The target is a bacterial enzyme, D,D-heptose 1,7-bisphosphate phosphatase. Its binder site spans a helix, a strand and nearby loops.

Target sequence: MPTCYLDRDGVINHNLPYVGTLDRFFWHSEIIEILKFLKRFDYRFILVTNQSGIGRGYYSLEQFYQINNVIKERFRLNDLSIEIRFCPHTPSCNCSCRKPKTGMIDNDLRTKEDIFIGDQPKDMICAFSEDVMHRWLINEENYKLSTRWAKNHRELLLEIKNWYQNDIKKTK

Starting 64-residue minibinder: DISDFADEINYQIPQLSHASPQNLDEVRRLLAEIRTSSRRGASGSEIRALRKRLKRLIIKILEE

Predicted complex (target, then binder):
Amino acid sequence: MPTCYLDRDGVINHNLPYVGTLDRFFWHSEIIEILKFLKRFDYRFILVTNQSGIGRGYYSLEQFYQINNVIKERFRLNDLSIEIRFCPHTPSCNCSCRKPKTGMIDNDLRTKEDIFIGDQPKDMICAFSEDVMHRWLINEENYKLSTRWAKNHRELLLEIKNWYQNDIKKTK
Amino acid sequence: DISDFADEINYQIPQLSHASPQNLDEVRRLLAEIRTSSRRGASGSEIRALRKRLKRLIIKILEE
Repeated sequence: MPTCYLDRDGVINHNLPYVGTLDRFFWHSEIIEILKFLKRFDYRFILVTNQSGIGRGYYSLEQFYQINNVIKERFRLNDLSIEIRFCPHTPSCNCSCRKPKTGMIDNDLRTKEDIFIGDQPKDMICAFSEDVMHRWLINEENYKLSTRWAKNHRELLLEIKNWYQNDIKKTK
Repeated sequence: DISDFADEINYQIPQLSHASPQNLDEVRRLLAEIRTSSRRGASGSEIRALRKRLKRLIIKILEE
């Protein structure tokens, strides 16, 4: 079963500094359509997020878990499920889990269909380091280690629909 | 498996055009060593160490 890894900030929700409370959490609604499309191909979904706001004391684990419950409920209502993994550390903690370090994903079994969707170079570096072969970047600018780049979620959705249609035709 | 890894690395090589000749030669040398070691049946840990060294070098070059 292939895995689709996702960043939270900039992928699930709009990228604002330290999104630790629901009043600062604004969906990128198109992510749900992207994941429903990928669900047709038996992807499991894992959220992989750096949350240094916890280690800095800007918001609590409980506040972070309240956001997680909202995410999980919206996924459930769309016949999706998601596992959430996070790094609460500041950079000075020198932990092994904060992206671009690989500690949140390095114990998973790898398939060549695995995907990592992120919005920053550190997501692409983390994915490349762990042999995630499909590294999808949502950003105004591309990054060298991406395998697919789109400026926004809608553009990504259109590209993956086209990619899967063409791949099916070529392999059939 | 090693074929998929090699294809990924070969895709990256054109993006390394700014690297020194020495670094480009080391990238190609490490890839060749991985292929040769795999054909000889080298241990998984030996091949994994070589793959990690190659990926770290590529990341270093890309961030220059």

Initially, the binder's first and third helices meet the target's hydrophobic I125, F128 and L145, polar S129, and charged D131, R135 and K144. All structures and outcomes here come from computational prediction, not measurement.

## Trial 1

What happens when the starting binder gains Q12D in helix 1, plus R51N and K55M in helix 3?

It is predicted to bind worse. Binder R51 and K55 both form salt bridges with target D131, which neutral replacements cannot do. That may explain the decline, but the variant has no reliable pose to inspect.

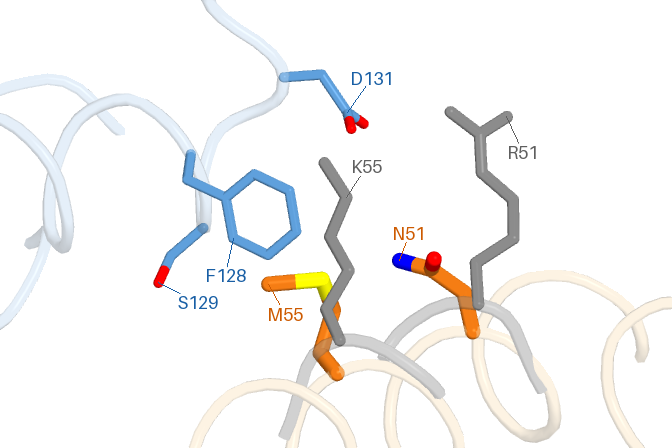
K55M and R51N overlaid on the earlier pose, with old side chains gray, new ones orange, and target F128, S129 and D131 blue. Each close-up shows one of several predicted models, with close polar atoms joined by dashes; the discussion ignores those that don't recur across predictions.

## Trial 2

How do R51H, I58V and I59L, all in helix 3, fare?

Computed binding goes down. Both original isoleucines rest against target F128, and I59 also reaches target I125. Reshaping them may loosen that fit, while histidine probably pairs less well with target D131. The new arrangement is uncertain.

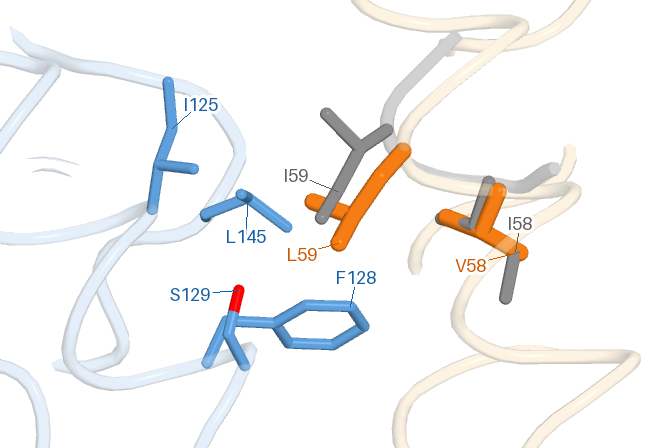
I59L and I58V near target I125, F128 and L145.

## Trial 3

What follows from Y11R and Q12I in helix 1, together with R51K?

The design is predicted to bind far better and becomes the best design so far. Binder Q12 only grazes the target, whereas I12 sits against target F128 and L145, a plausible hydrophobic match. Unlike Y11, binder R11 hydrogen-bonds to the target's S146 backbone, despite lying near its positive R135. Binder K51 hardly reaches target D131. No mutation can be credited individually.

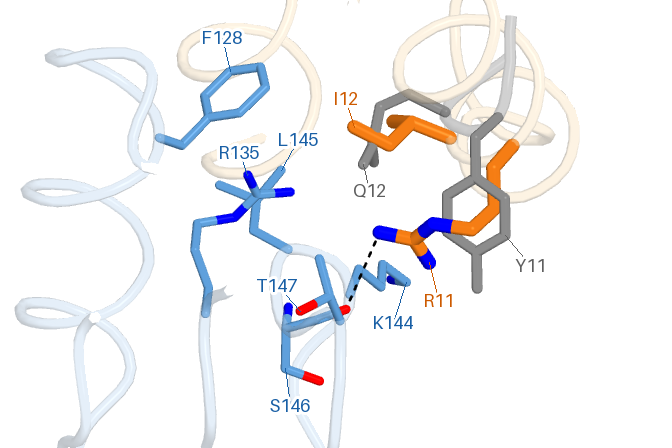
Q12I and Y11R near target F128, R135, L145 and S146.

## Trial 4

With those mutations retained, what does F5L in helix 1 do?

Computed binding goes down. Binder F5 only brushes target D131, and leucine makes no lasting contact. Binder K55 also shifts its hydrogen bond from the target backbone at S129 to F128. Neither change clearly explains the result.

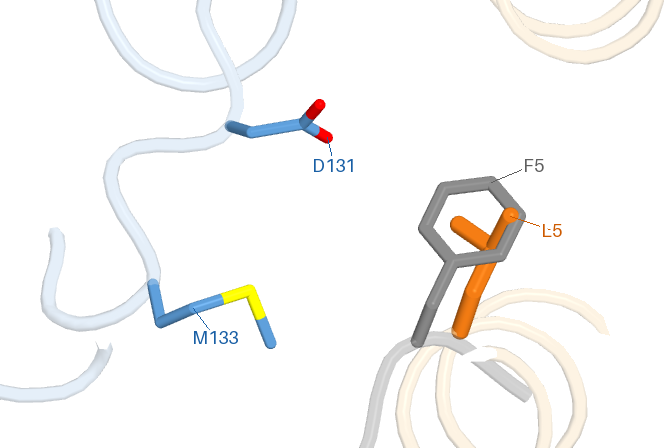
F5L near target D131 and M133.

## Trial 5

How does the binder respond to I58N alone?

It is predicted to bind far worse. Isoleucine supplies a nonpolar surface against target F128, and polar asparagine is probably a poor partner for that ring. The variant cannot be placed confidently.

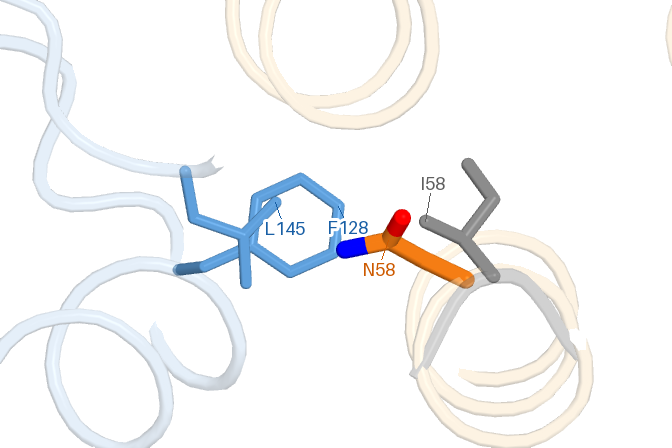
I58N overlaid on the earlier pose, near target F128 and L145.

## Trial 6

What about R11Q and Q15W in helix 1, with L62W in helix 3?

Computed binding drops sharply. Beforehand, binder Q15 and L62 lie against target K144, with L62 also touching target L145. Tryptophans may crowd this loop, and the R11 hydrogen bond may be lost, but no dependable pose confirms either.

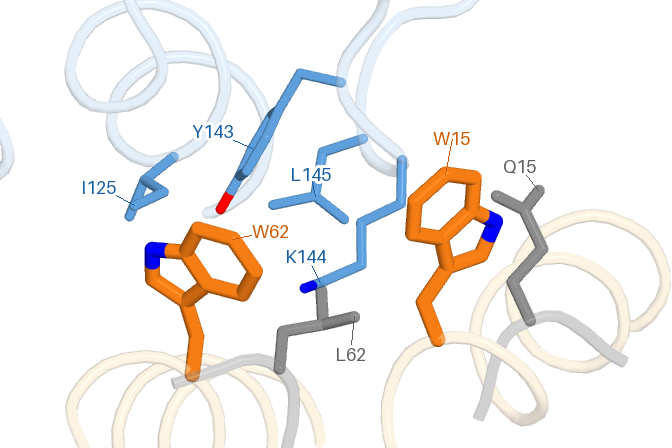
L62W and Q15W near target Y143, K144 and L145.

## Trial 7

Which way do I9Q, R11K and Q15H move the prediction?

Computed binding goes far down. Binder K11 lacks arginine's hydrogen bond to target S146. Positions 9 and 15 still touch target F128 and K144 respectively, although polar glutamine may suit the aromatic ring less than isoleucine does.

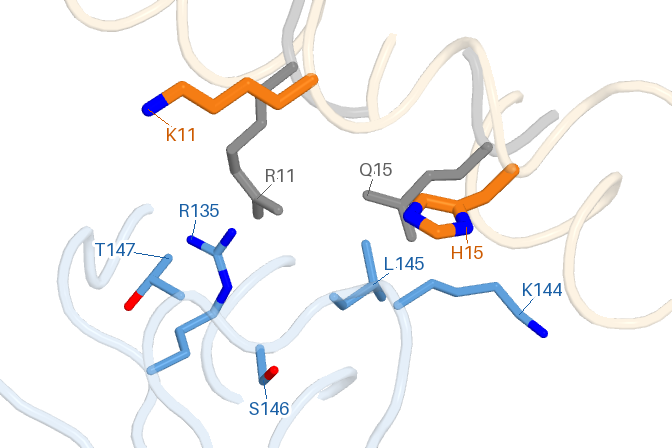
R11K and Q15H near target R135, K144 and S146.

## Trial 8

What does L62V, near the end of helix 3, do?

The variant is predicted to bind far better and is now the best design so far. Valine keeps the contacts with target K144 and L145 and adds Y143. Binder E63 gains contact with target I125 and a hydrogen bond to Y143, though binder R11 loses its bond to target S146. The shorter side chain may let the helix end settle closer.

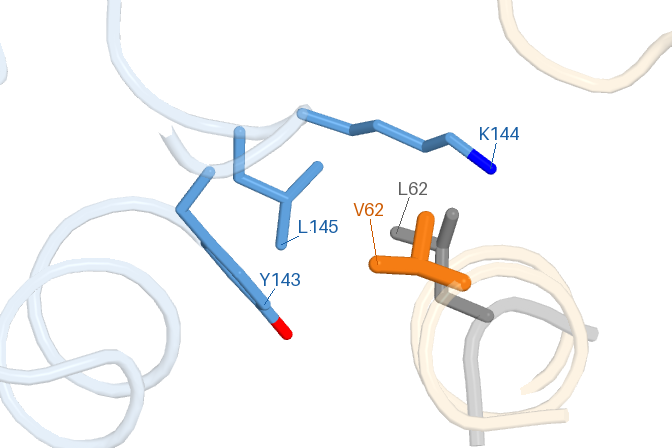
L62V near target Y143, K144 and L145.

## Trial 9

With V62 in place, how do I9F, Q15D and K55V fare?

The design is predicted to bind far worse, and its placement is uncertain. Valine cannot reproduce lysine's salt bridge to target D131 or its hydrogen bond to the target's S129 backbone. Phenylalanine might also crowd target F128, while binder Q15 has little contact to lose.

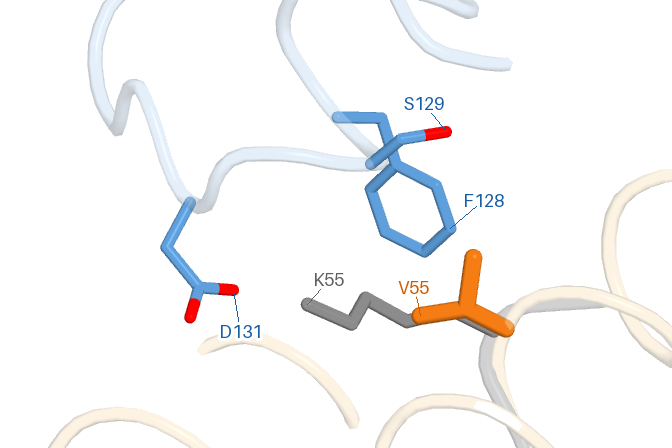
K55V overlaid on the earlier pose, near target F128, S129 and D131.

## Trial 10

What comes of combining E8R in helix 1 with Q15L and V62A?

Computed binding falls steeply. Reversing the charge at binder position 8 trades a salt bridge with target R135 for one with D131, which binder K51 loses. Alanine keeps target L145 but gives up Y143 and K144. These losses may outweigh the contact between binder L15 and target K144.

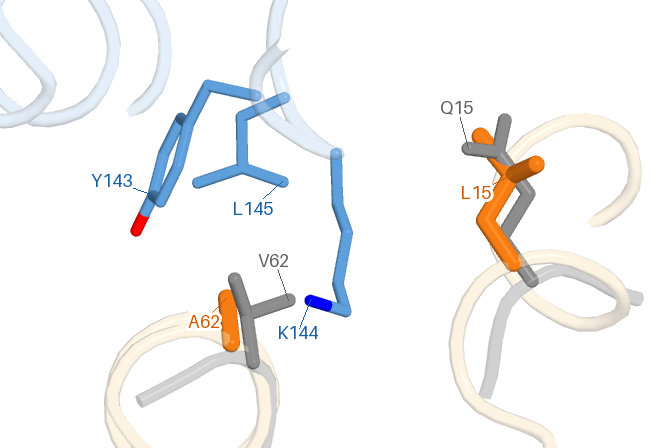
V62A and Q15L near target Y143, K144 and L145.

## Trial 11

How does D4W, early in helix 1, fare alongside K51N and K55G?

This combination is predicted to bind far worse, with no trustworthy pose. It removes the charges linking binder D4 to target K112 and both binder lysines to target D131. Flexible glycine may also destabilize helix 3.

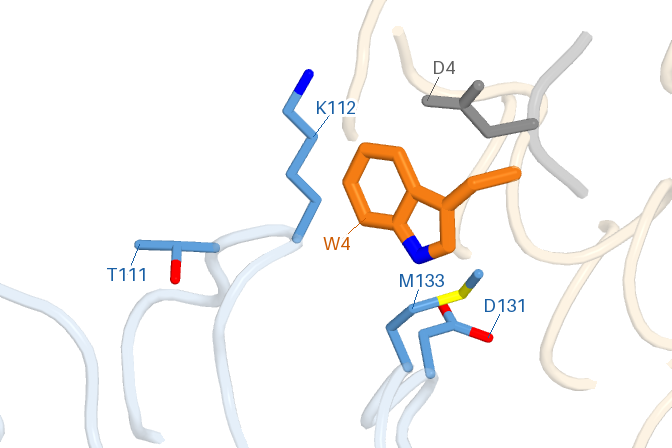
D4W near target K112, D131 and M133.

## Trial 12

What happens when Q15L accompanies P21Q and R35Q in helix 2?

Computed binding goes up, making this the best design so far. Binder L15 rests against target K144, perhaps along its hydrocarbon stem, where Q15 by now makes only glancing contact. Binder R11 regains its bond to target S146, while binder D4 loses its salt bridge. Neither helix 2 position holds a target contact, but indirect contributions remain possible.

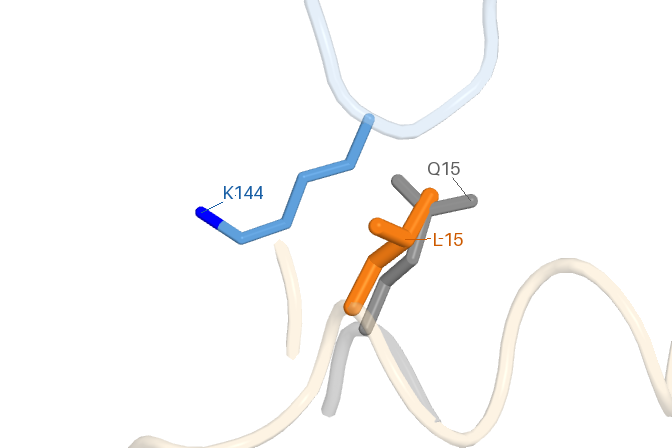
Q15L near target K144.

## Trial 13

Building on that design, what do E8V, L15I and K51Q do?

They send computed binding far down. The salt bridges from binder E8 to target R135 and binder K51 to target D131 disappear, a likely cost. Isoleucine still meets target K144, but binder I9 and R11 lose their contacts with target F128 and S146.

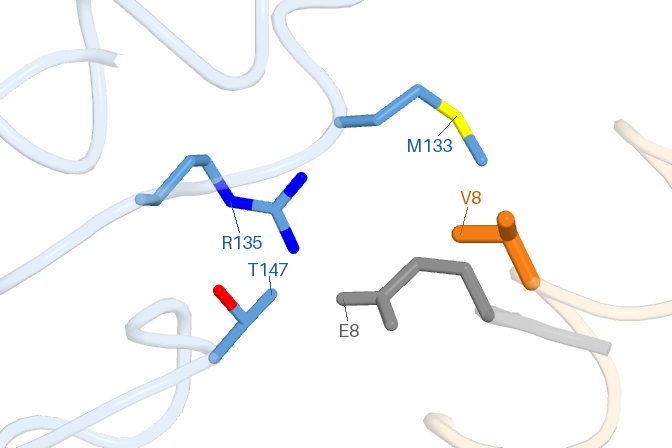
E8V near target M133, R135 and T147.

## Trial 14

What is the effect of F5Y, the loop mutation H18A, and I58K?

The binder is predicted to bind far worse and cannot be positioned reliably. Its F5 and H18 have only marginal contacts, whereas I58 lies against target F128. A charge there probably disrupts nonpolar packing, consistent with I58N, though this trial does not isolate it.

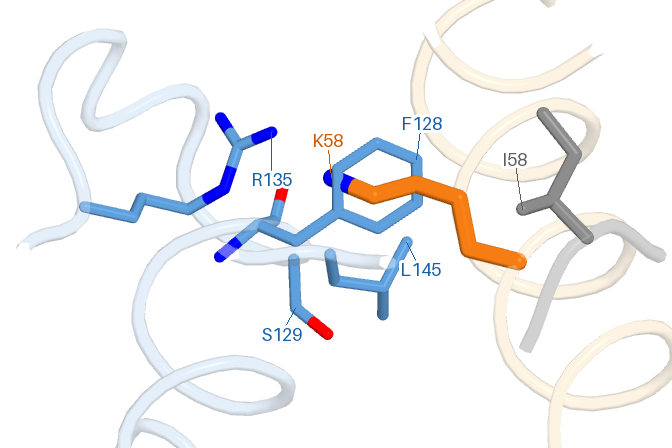
I58K overlaid on the earlier pose, near target F128, R135 and L145.

## Trial 15

How does L15F alone compare?

Computed binding goes down. Both side chains contact target K144, so the contacts offer no clear explanation. The larger, rigid ring may fit less comfortably.

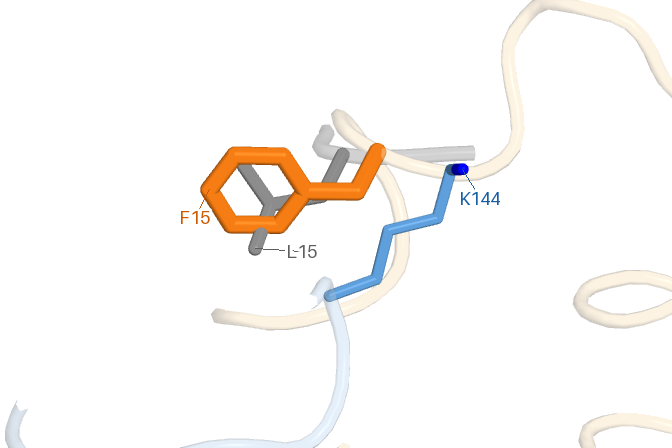
L15F near target K144.

## Trial 16

What results from E8Q, H18E and K55Y?

The variant is predicted to bind worse. Binder Q8 and Y55 hydrogen-bond to target R135 and D131, replacing salt bridges, while E18 makes no lasting contact. Binder R11 and V62 lose target S146 and Y143 respectively. Gains elsewhere, including a salt bridge from binder K52 to target E130, apparently fail to compensate.

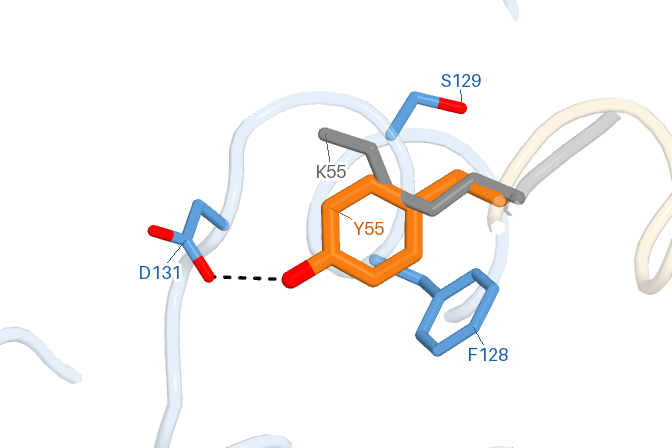
K55Y near target F128, S129 and D131.

## Trial 17

What does L16Q, in the loop after helix 1, do?

Computed binding goes down sharply. Leucine has no stable target contact, and glutamine adds a hydrogen bond to target K144. However, binder E8, L15 and E63 lose their packing against target M133, K144 and I125 respectively. L16 may therefore support the binder's own shape.

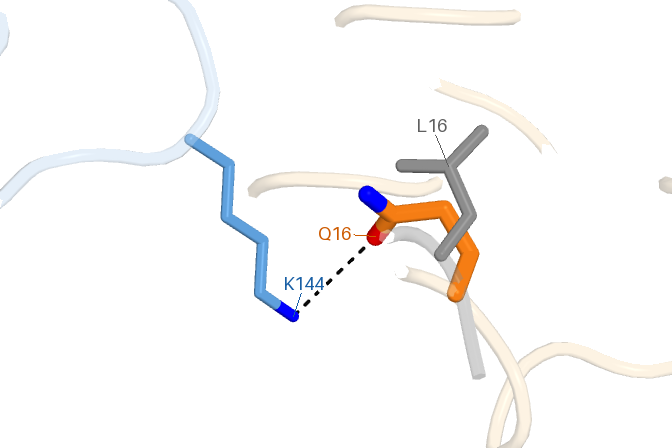
L16Q near target K144.

## Trial 18

How do E8I, R11N and L15Y fare together?

The design is predicted to bind far worse. Isoleucine cannot form a salt bridge with target R135, asparagine may be too short to reach target S146, and tyrosine may fit poorly against target K144. Without a reliable pose, these explanations remain tentative.

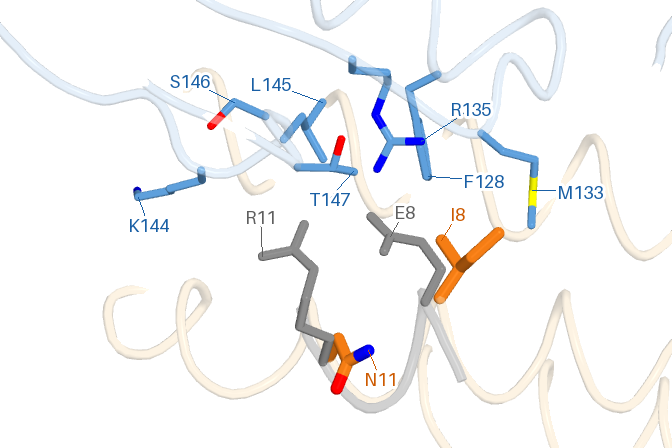
E8I and R11N near target M133, R135 and S146.

## What the target wants

The best design overall comes from trial 12 and carries Y11R, Q12I, Q15L, P21Q, R35Q, R51K and L62V. It is predicted to bind far better than the start, with a confidently modelled interface.

Final sequence: DISDFADEINRIIPLLSHASQQNLDEVRRLLAEIQTSSRRGASGSEIRALKKRLKRLIIKIVEE

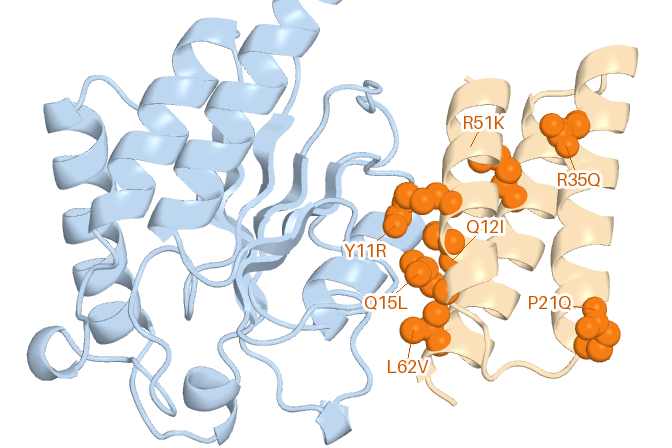
The final complex, with the target pale blue, the binder pale orange, and side chains that differ from the start as orange spheres.

The predictions favor nonpolar side chains around target F128, supplied by binder I9, I12, I58 and I59. Along the target's Y143–L145 loop, they favor modest aliphatic residues: valine over leucine at binder position 62, and leucine over phenylalanine at 15. Binder I59 and E63 cover target I125.

Around this patch, they favor complementary charges, with binder E8 facing target R135 and binder K51 and K55 facing target D131, plus binder R11 reaching the target's S146 backbone. That evidence comes from combined mutations, so each residue's share is uncertain.

For predicted binding, avoid polar residues at binder position 58, aromatic bulk at 15, glutamine in place of L16, and removal of the charges that pair with target D131 and R135.